Interviewer: A tryptophan stands out among the charged side chains of this site. The target is a 14-3-3 domain-containing protein from Bilateria, and the binder is a 65-residue minibinder.

Target: MDKNELVQKAKLAEQAERYDDMAACMKSVTEQGAELSNEERNLLSVAYKNVVGARRSSWRVVSSIEQKTEGAEKKQQMAREYREKIETELRDICNDVLAFKDMLYSAQDQAPSVEAL

Starting binder: EEEIDIEEFEMLVDLYELLGDQAKKNSDNEEKKEEITAWMEIFKFLIEFFKEKMEEEKEKKKKKQ

Here is the predicted structure of the unmutated complex.
Amino acid sequence: MDKNELVQKAKLAEQAERYDDMAACMKSVTEQGAELSNEERNLLSVAYKNVVGARRSSWRVVSSIEQKTEGAEKKQQMAREYREKIETELRDICNDVLAFKDMLYSAQDQAPSVEAL
Amino acid sequence: EEEIDIEEFEMLVDLYELLGDQAKKNSDNEEKKEEITAWMEIFKFLIEFFKEKMEEEKEKKKKKQ
């Protein structure tokens, strides 16, 4: 998909509060290998901040339910398994962000100076 | 998936500290400072999350020994 099209979809996803879609679009932009513009870096950071925040919020809710259901073994096990699913999503997000590190550093330090071009 | 890579955790911490230094270097550029701060919030949460999981795994291994 064209980079401009991905960026436009990311903006629509942001306005629709569909941050998983927004993050997927901006991740695809990073995978094209070009340096990110200031706008694209902002969209990427906003997308992943919201994606991480949603998982943190969900993790806290499910963890609270897990703790409060002691004595109801099946219900507690379901909450534990769901918490573990959220944790797997957080590990995947962490891998995404670590893969972005070269793009993030390159956009700030490795690009020619602003004065150069 | 229950295994936590210490090298990846240390990389998260290093990147968080580097981002903090860059935020100070860009204190005059609010747009760039906001971008860096957003990434710092992301890394801070991931560090806290993985730190808690690593400590839980350490405690489980201690009890098995």

How do they meet?

Designer: Two binder helices lie against the target's helices, with the second reaching that tryptophan, Trp59. Every structure and outcome here is computed, with no experimental check. Swaps are always in the binder, and the residues they touch are the target's.

Interviewer: The first round takes phenylalanine 49 to proline and lysine 53 to leucine. What do the originals touch?

Designer: Phe49 rests against Trp59, Glu87 and Leu90, while Lys53 pairs with Glu87 near Arg83. The predicted loss is large, with no reliable placement of the binder. Proline may disrupt the helix, but the swaps aren't separated.

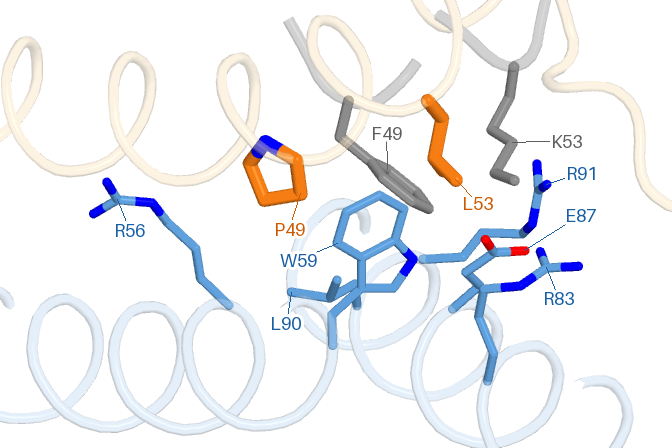
Phenylalanine 49 to proline and lysine 53 to leucine near Trp59 and Glu87, with old side chains gray, new ones orange and target residues blue. Here and below, any dashes link polar atoms that lie close in one sampled model; only those that persist from model to model count as bonds in the text.

Interviewer: What about glutamine 22 to glutamate with glutamate 52 to methionine?

Designer: Gln22 touches Gln108, and Glu52 grazes Trp59. The modelled interaction is essentially unchanged. Glu22 hydrogen-bonds to Gln108, and Met52 meets Trp59 as the binder's Phe49 loses it, perhaps an even trade.

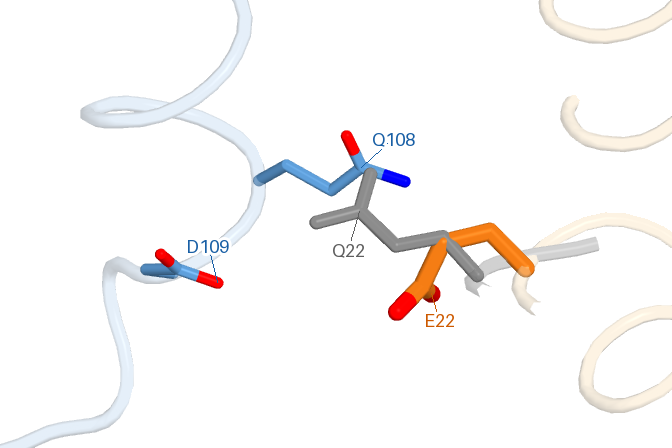
Glutamine 22 to glutamate beside the target's Gln108 and Asp109.

Interviewer: And lysine 32 to arginine with lysine 53 to alanine?

Designer: Lys32 only brushes Gln108, and Lys53 has its Glu87 salt bridge. The calculation disfavors the pair. Arg32 reaches Asp109 and the Leu104 backbone but approaches positive Arg41, while Ala53 holds nothing steadily. Either repulsion or the shortened side chain could be responsible.

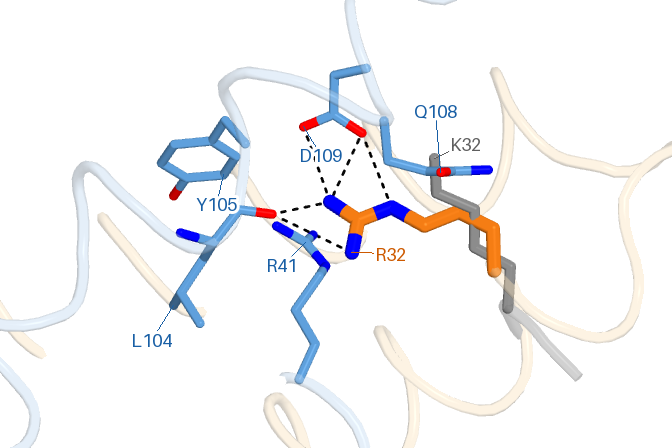
Lysine 32 to arginine near the target's Arg41, Leu104 and Asp109.

Interviewer: How does phenylalanine 49 to isoleucine fare alone?

Designer: It replaces the ring against Trp59, Glu87 and Leu90, and is predicted to destabilize the complex severely. No dependable arrangement emerges. Hydrophobicity alone seems insufficient, so the flat ring's shape probably matters.

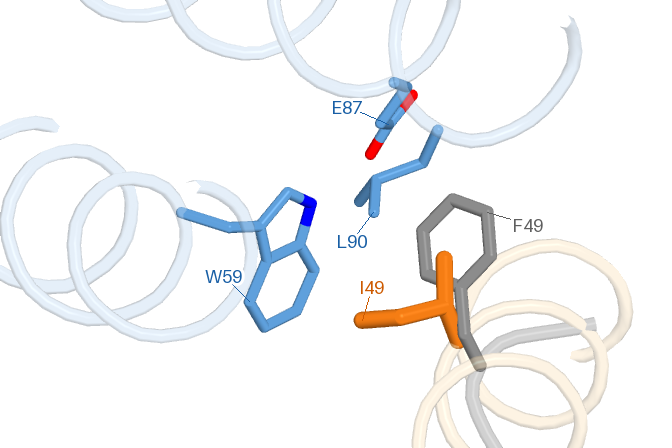
Phenylalanine 49 to isoleucine, with the target's Trp59, Glu87 and Leu90.

Interviewer: What happens with glutamate 8 to arginine?

Designer: Glu8 lies against Leu98. The swap is predicted to boost binding and enters the running best. Arg8 lies along Arg91 and Cys94 and hydrogen-bonds to Asn95, while the binder's Asp5 gains a salt bridge to Arg91. Those contacts apparently outweigh having two positive charges close together.

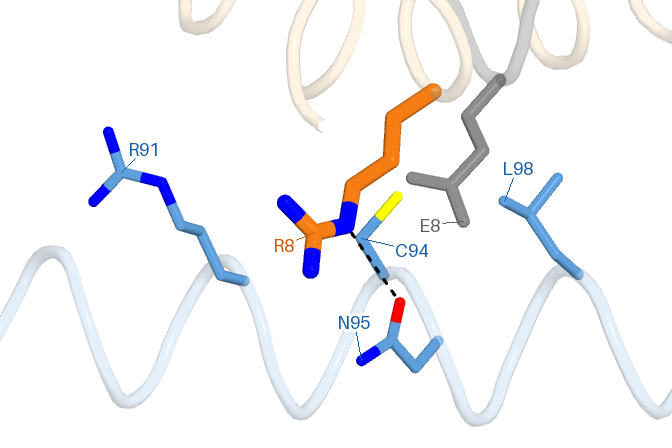
Glutamate 8 to arginine among the target's Arg91, Cys94, Asn95 and Leu98.

Interviewer: Next come leucine 18 to methionine and phenylalanine 45 to methionine.

Designer: Leu18 touches Tyr105, and Phe45 covers Val52, Arg56 and Leu90. The modelled interaction gets stronger, so both carry forward. Met18 keeps Tyr105, and Met45 contacts Lys49, Val52 and Arg56, with a backbone hydrogen bond to Arg56. The binder's Ile42 and Leu46 gain contacts, though its Lys53 loses the salt bridge. Flexible methionine may let the helix settle, but neither swap earns sole credit.

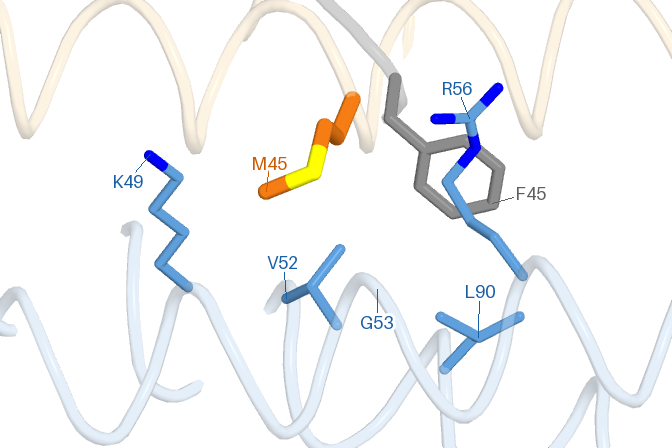
Phenylalanine 45 to methionine near the target's Lys49, Val52 and Arg56.

Interviewer: What does lysine 53 to leucine do by itself?

Designer: Lys53 now leans on Trp59 and Glu87, near Arg91. The prediction hardly moves, and the running best stays. Leu53 retains Glu87, suggesting that charge is dispensable here.

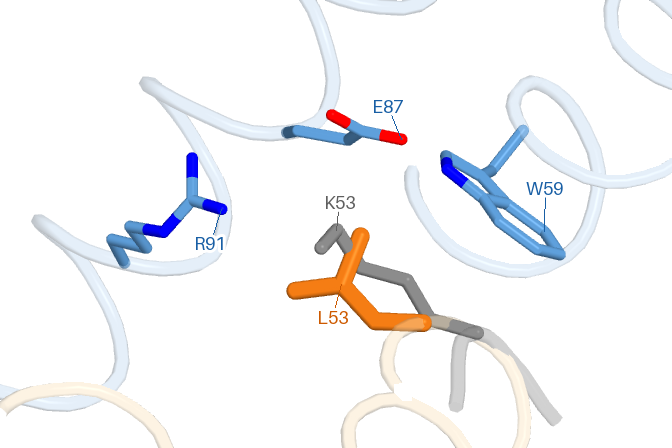
Lysine 53 to leucine, with the target's Trp59, Glu87 and Arg91.

Interviewer: And glutamine 22 to methionine together with lysine 53 to leucine?

Designer: Gln22 skims Tyr105 and Asp109, and Lys53 sits as before. The calculation is indifferent. Met22 meets Gln108 and Leu53 keeps Glu87, while the binder's Lys60 loses its bridge to Glu66, possibly offsetting any benefit.

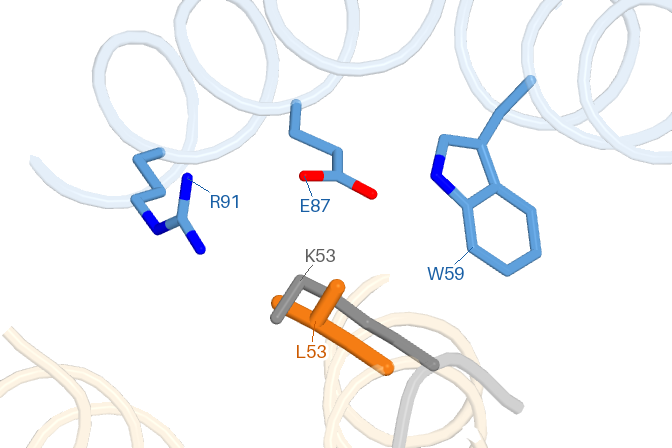
Lysine 53 to leucine beside the target's Trp59, Glu87 and Arg91.

Interviewer: Suppose glutamine 22 to methionine accompanies phenylalanine 49 to tyrosine.

Designer: Gln22 has those faint contacts, and Phe49 nestles among Arg56, Trp59, Glu87 and Leu90. This is predicted to diminish binding sharply. The binder repositions, putting Tyr49 at Tyr105 and Met22 at Phe49's former site. Since Met22 is tolerated in the previous round, I suspect the added hydroxyl doesn't fit.

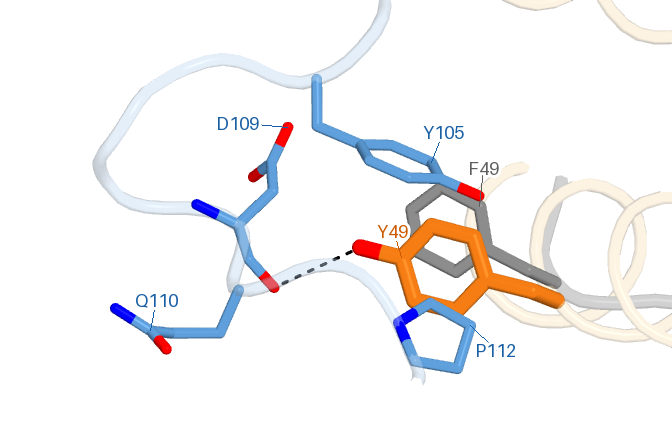
Phenylalanine 49 to tyrosine near the target's Tyr105, with the old binder laid onto the new pose.

Interviewer: How about glutamine 22 to methionine with lysine 60 to arginine?

Designer: Gln22 again skims Tyr105 and Asp109, while Lys60 bridges to Glu66 near Arg83. The pair is predicted to stabilize the complex and joins the running best. Met22 settles against Tyr105, and the binder's Arg60 keeps the same partners. Methionine suits an aromatic face, and arginine may hold Glu66 better, but their shares are unresolved.

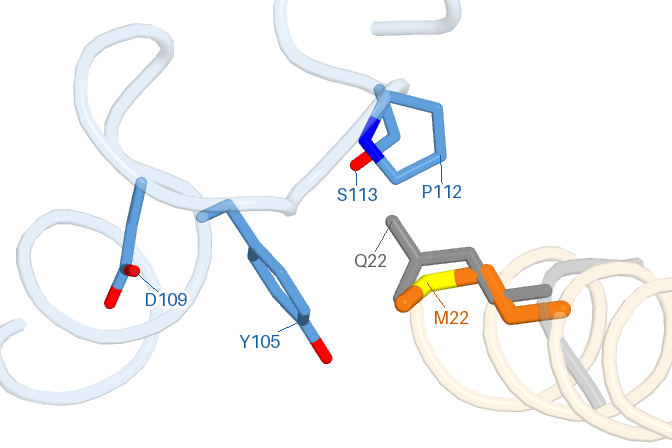
Glutamine 22 to methionine by the target's Tyr105 and Asp109.

Interviewer: Then methionine 45 to glutamate and arginine 60 to glutamate?

Designer: Met45 touches Lys49, Val52 and Arg56, and the binder's Arg60 pairs with Glu66. The modelled interaction gets weaker. Glu45 keeps Val52 and forms a salt bridge to Arg56, but Glu60 has no lasting partner, and the binder's Leu19 and Met22 leave Tyr105. The new bridge probably cannot repay those losses.

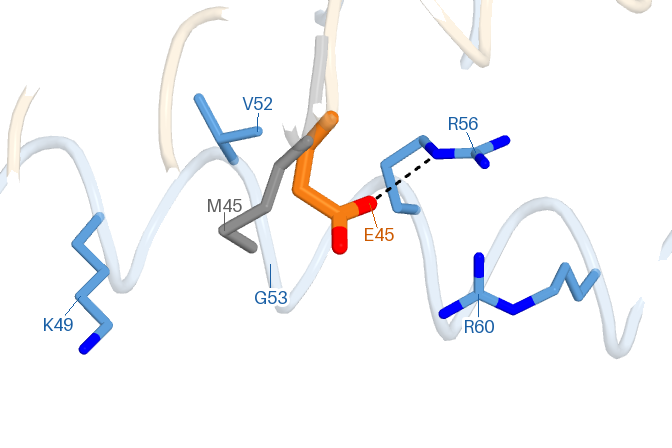
Methionine 45 to glutamate near the target's Lys49, Val52 and Arg56.

Interviewer: What of glutamate 35 to isoleucine?

Designer: Glu35 forms a salt bridge with Arg41. There is no appreciable predicted change. Ile35 touches Asn38 instead, so the bridge looks replaceable.

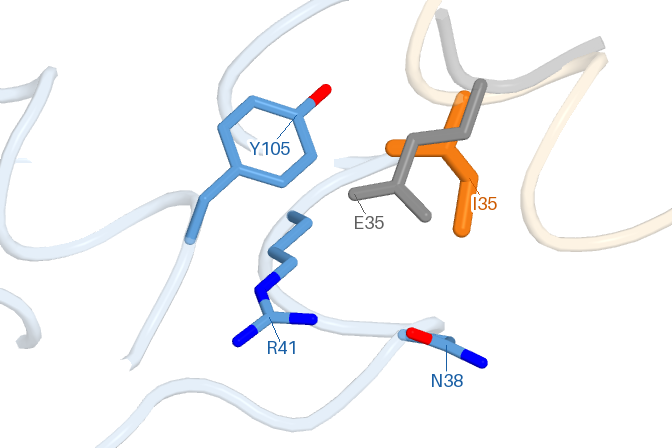
Glutamate 35 to isoleucine near the target's Asn38 and Arg41.

Interviewer: And aspartate 21 to serine?

Designer: Asp21 has no regular partner. Predicted binding stays level. Ser21 finds none either, as expected away from the interface.

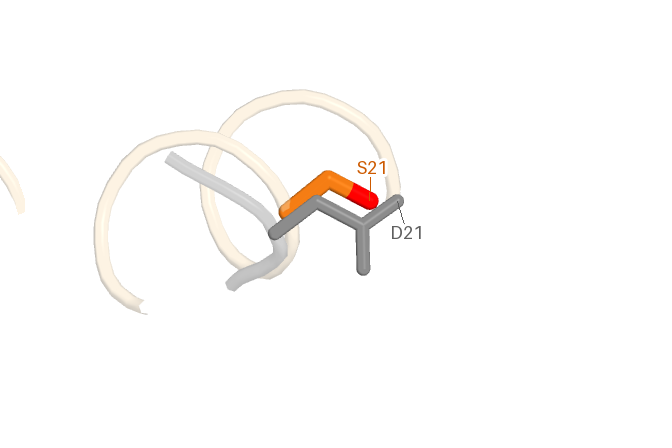
Aspartate 21 to serine, with no target residue close enough to draw.

Interviewer: Where does leucine 15 to tyrosine lead?

Designer: Leu15 rests against Lys101. The calculation strongly disfavors the swap. Tyr15 goes to Tyr105, the binder's Arg8 loses Cys94 and Asn95, and its Met11 loses Leu98. The bulkier ring seems to push the first helix out of register.

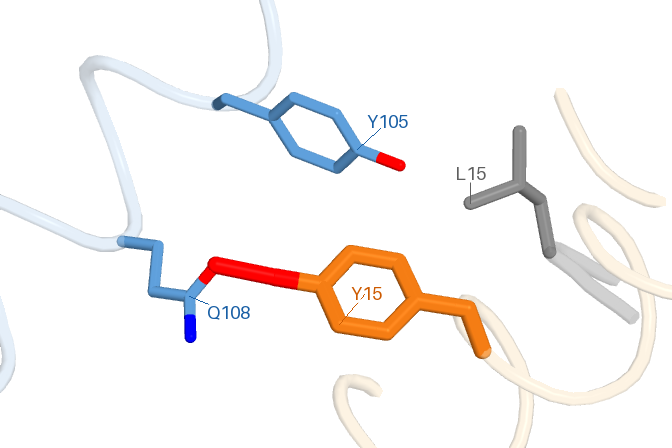
Leucine 15 to tyrosine near the target's Tyr105 and Gln108, with the old binder laid onto the new pose.

Interviewer: What about glutamate 1 to leucine?

Designer: Glu1 pairs with Arg91. The modelled interaction holds about steady. Leu1 only grazes Arg91, so this bridge from a loose chain end likely contributes little.

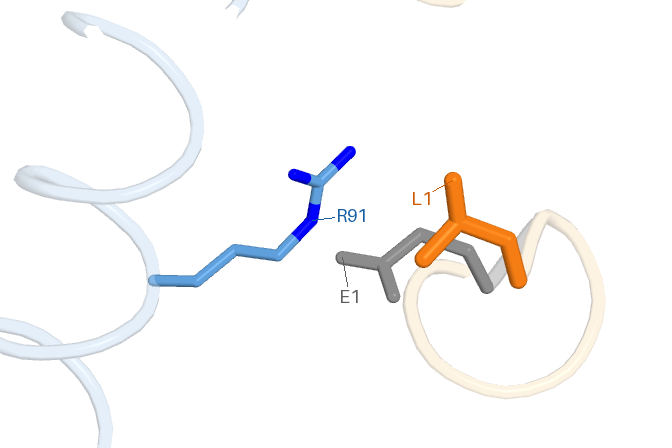
Glutamate 1 to leucine beside the target's Arg91.

Interviewer: And aspartate 5 to serine?

Designer: Asp5 also pairs with Arg91, from within the helix. The result is a predicted loss. Ser5 makes no stable contact, and the binder's Arg8 slips off Cys94. The aspartate may offset the repulsion between the two arginines.

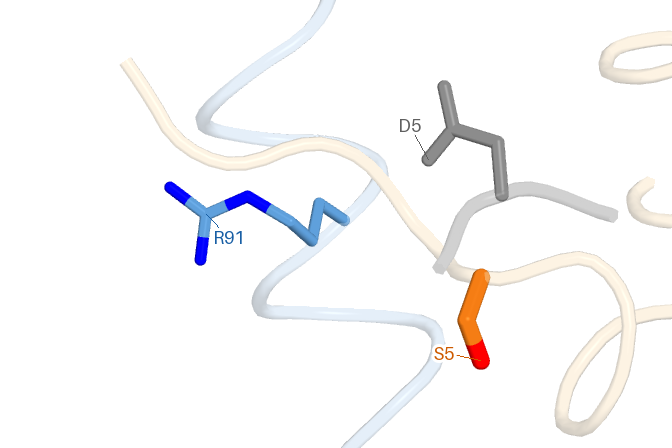
Aspartate 5 to serine beside the target's Arg91.

Interviewer: How do glutamate 35 to isoleucine and alanine 38 to asparagine fare together?

Designer: Glu35 bridges to Arg41, and Ala38 just reaches Ser45. The calculation shows no real preference. Ile35 lies against Arg41 and the binder's Asn38 hydrogen-bonds to Ser45, but contacts with Tyr105 and Leu104 fade elsewhere, perhaps cancelling the benefit.

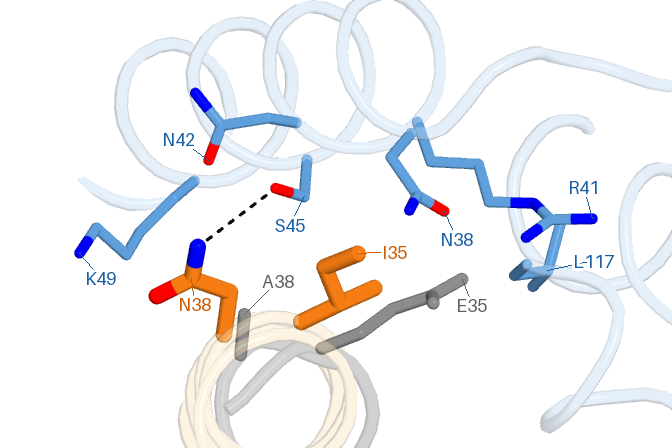
Glutamate 35 to isoleucine and alanine 38 to asparagine near the target's Arg41 and Ser45.

Interviewer: Which design comes out ahead overall?

Designer: The one carrying Arg8, Met18, Met22, Met45 and Arg60. It shows a large predicted gain over the start, with a confidently modelled interface.

Final binder: EEEIDIERFEMLVDLYEMLGDMAKKNSDNEEKKEEITAWMEIFKMLIEFFKEKMEEEKERKKKKQ

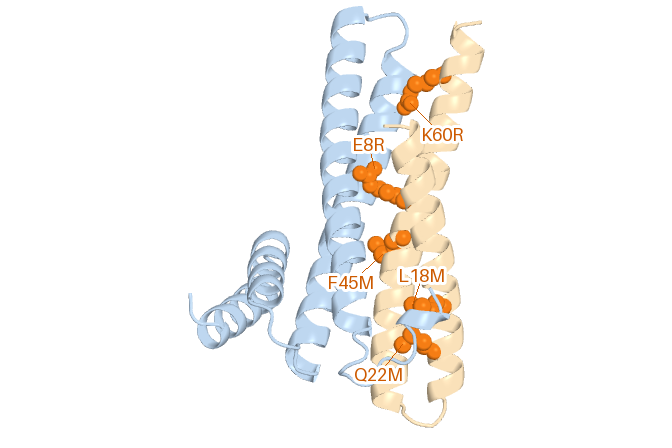
The whole final complex, with the target pale blue, the binder pale orange and changed side chains as orange spheres.

Interviewer: So what does this target want?

Designer: The predictions favor phenylalanine at binder position 49 against Trp59 and Leu90, and leucine at 15 against Lys101. The binder's Trp39, Ile42, Phe43, Leu46 and Phe50 form a hydrophobic face around the target's Cys94 and Val97, though no swap probes them.

At the target's Arg91 and Asn95, the calculation prefers an acid at binder position 5 with arginine at 8. As parts of paired swaps, it favors methionines at 18 and 22 against Tyr105, methionine at 45 against Val52 and Arg56, and arginine at 60 facing Glu66. Binder positions 1, 21 and 35 look tolerant, and 53 accepts leucine.

The predictions argue against proline, isoleucine or tyrosine at 49, tyrosine at 15, removing the acid at 5, and placing glutamates at both 45 and 60.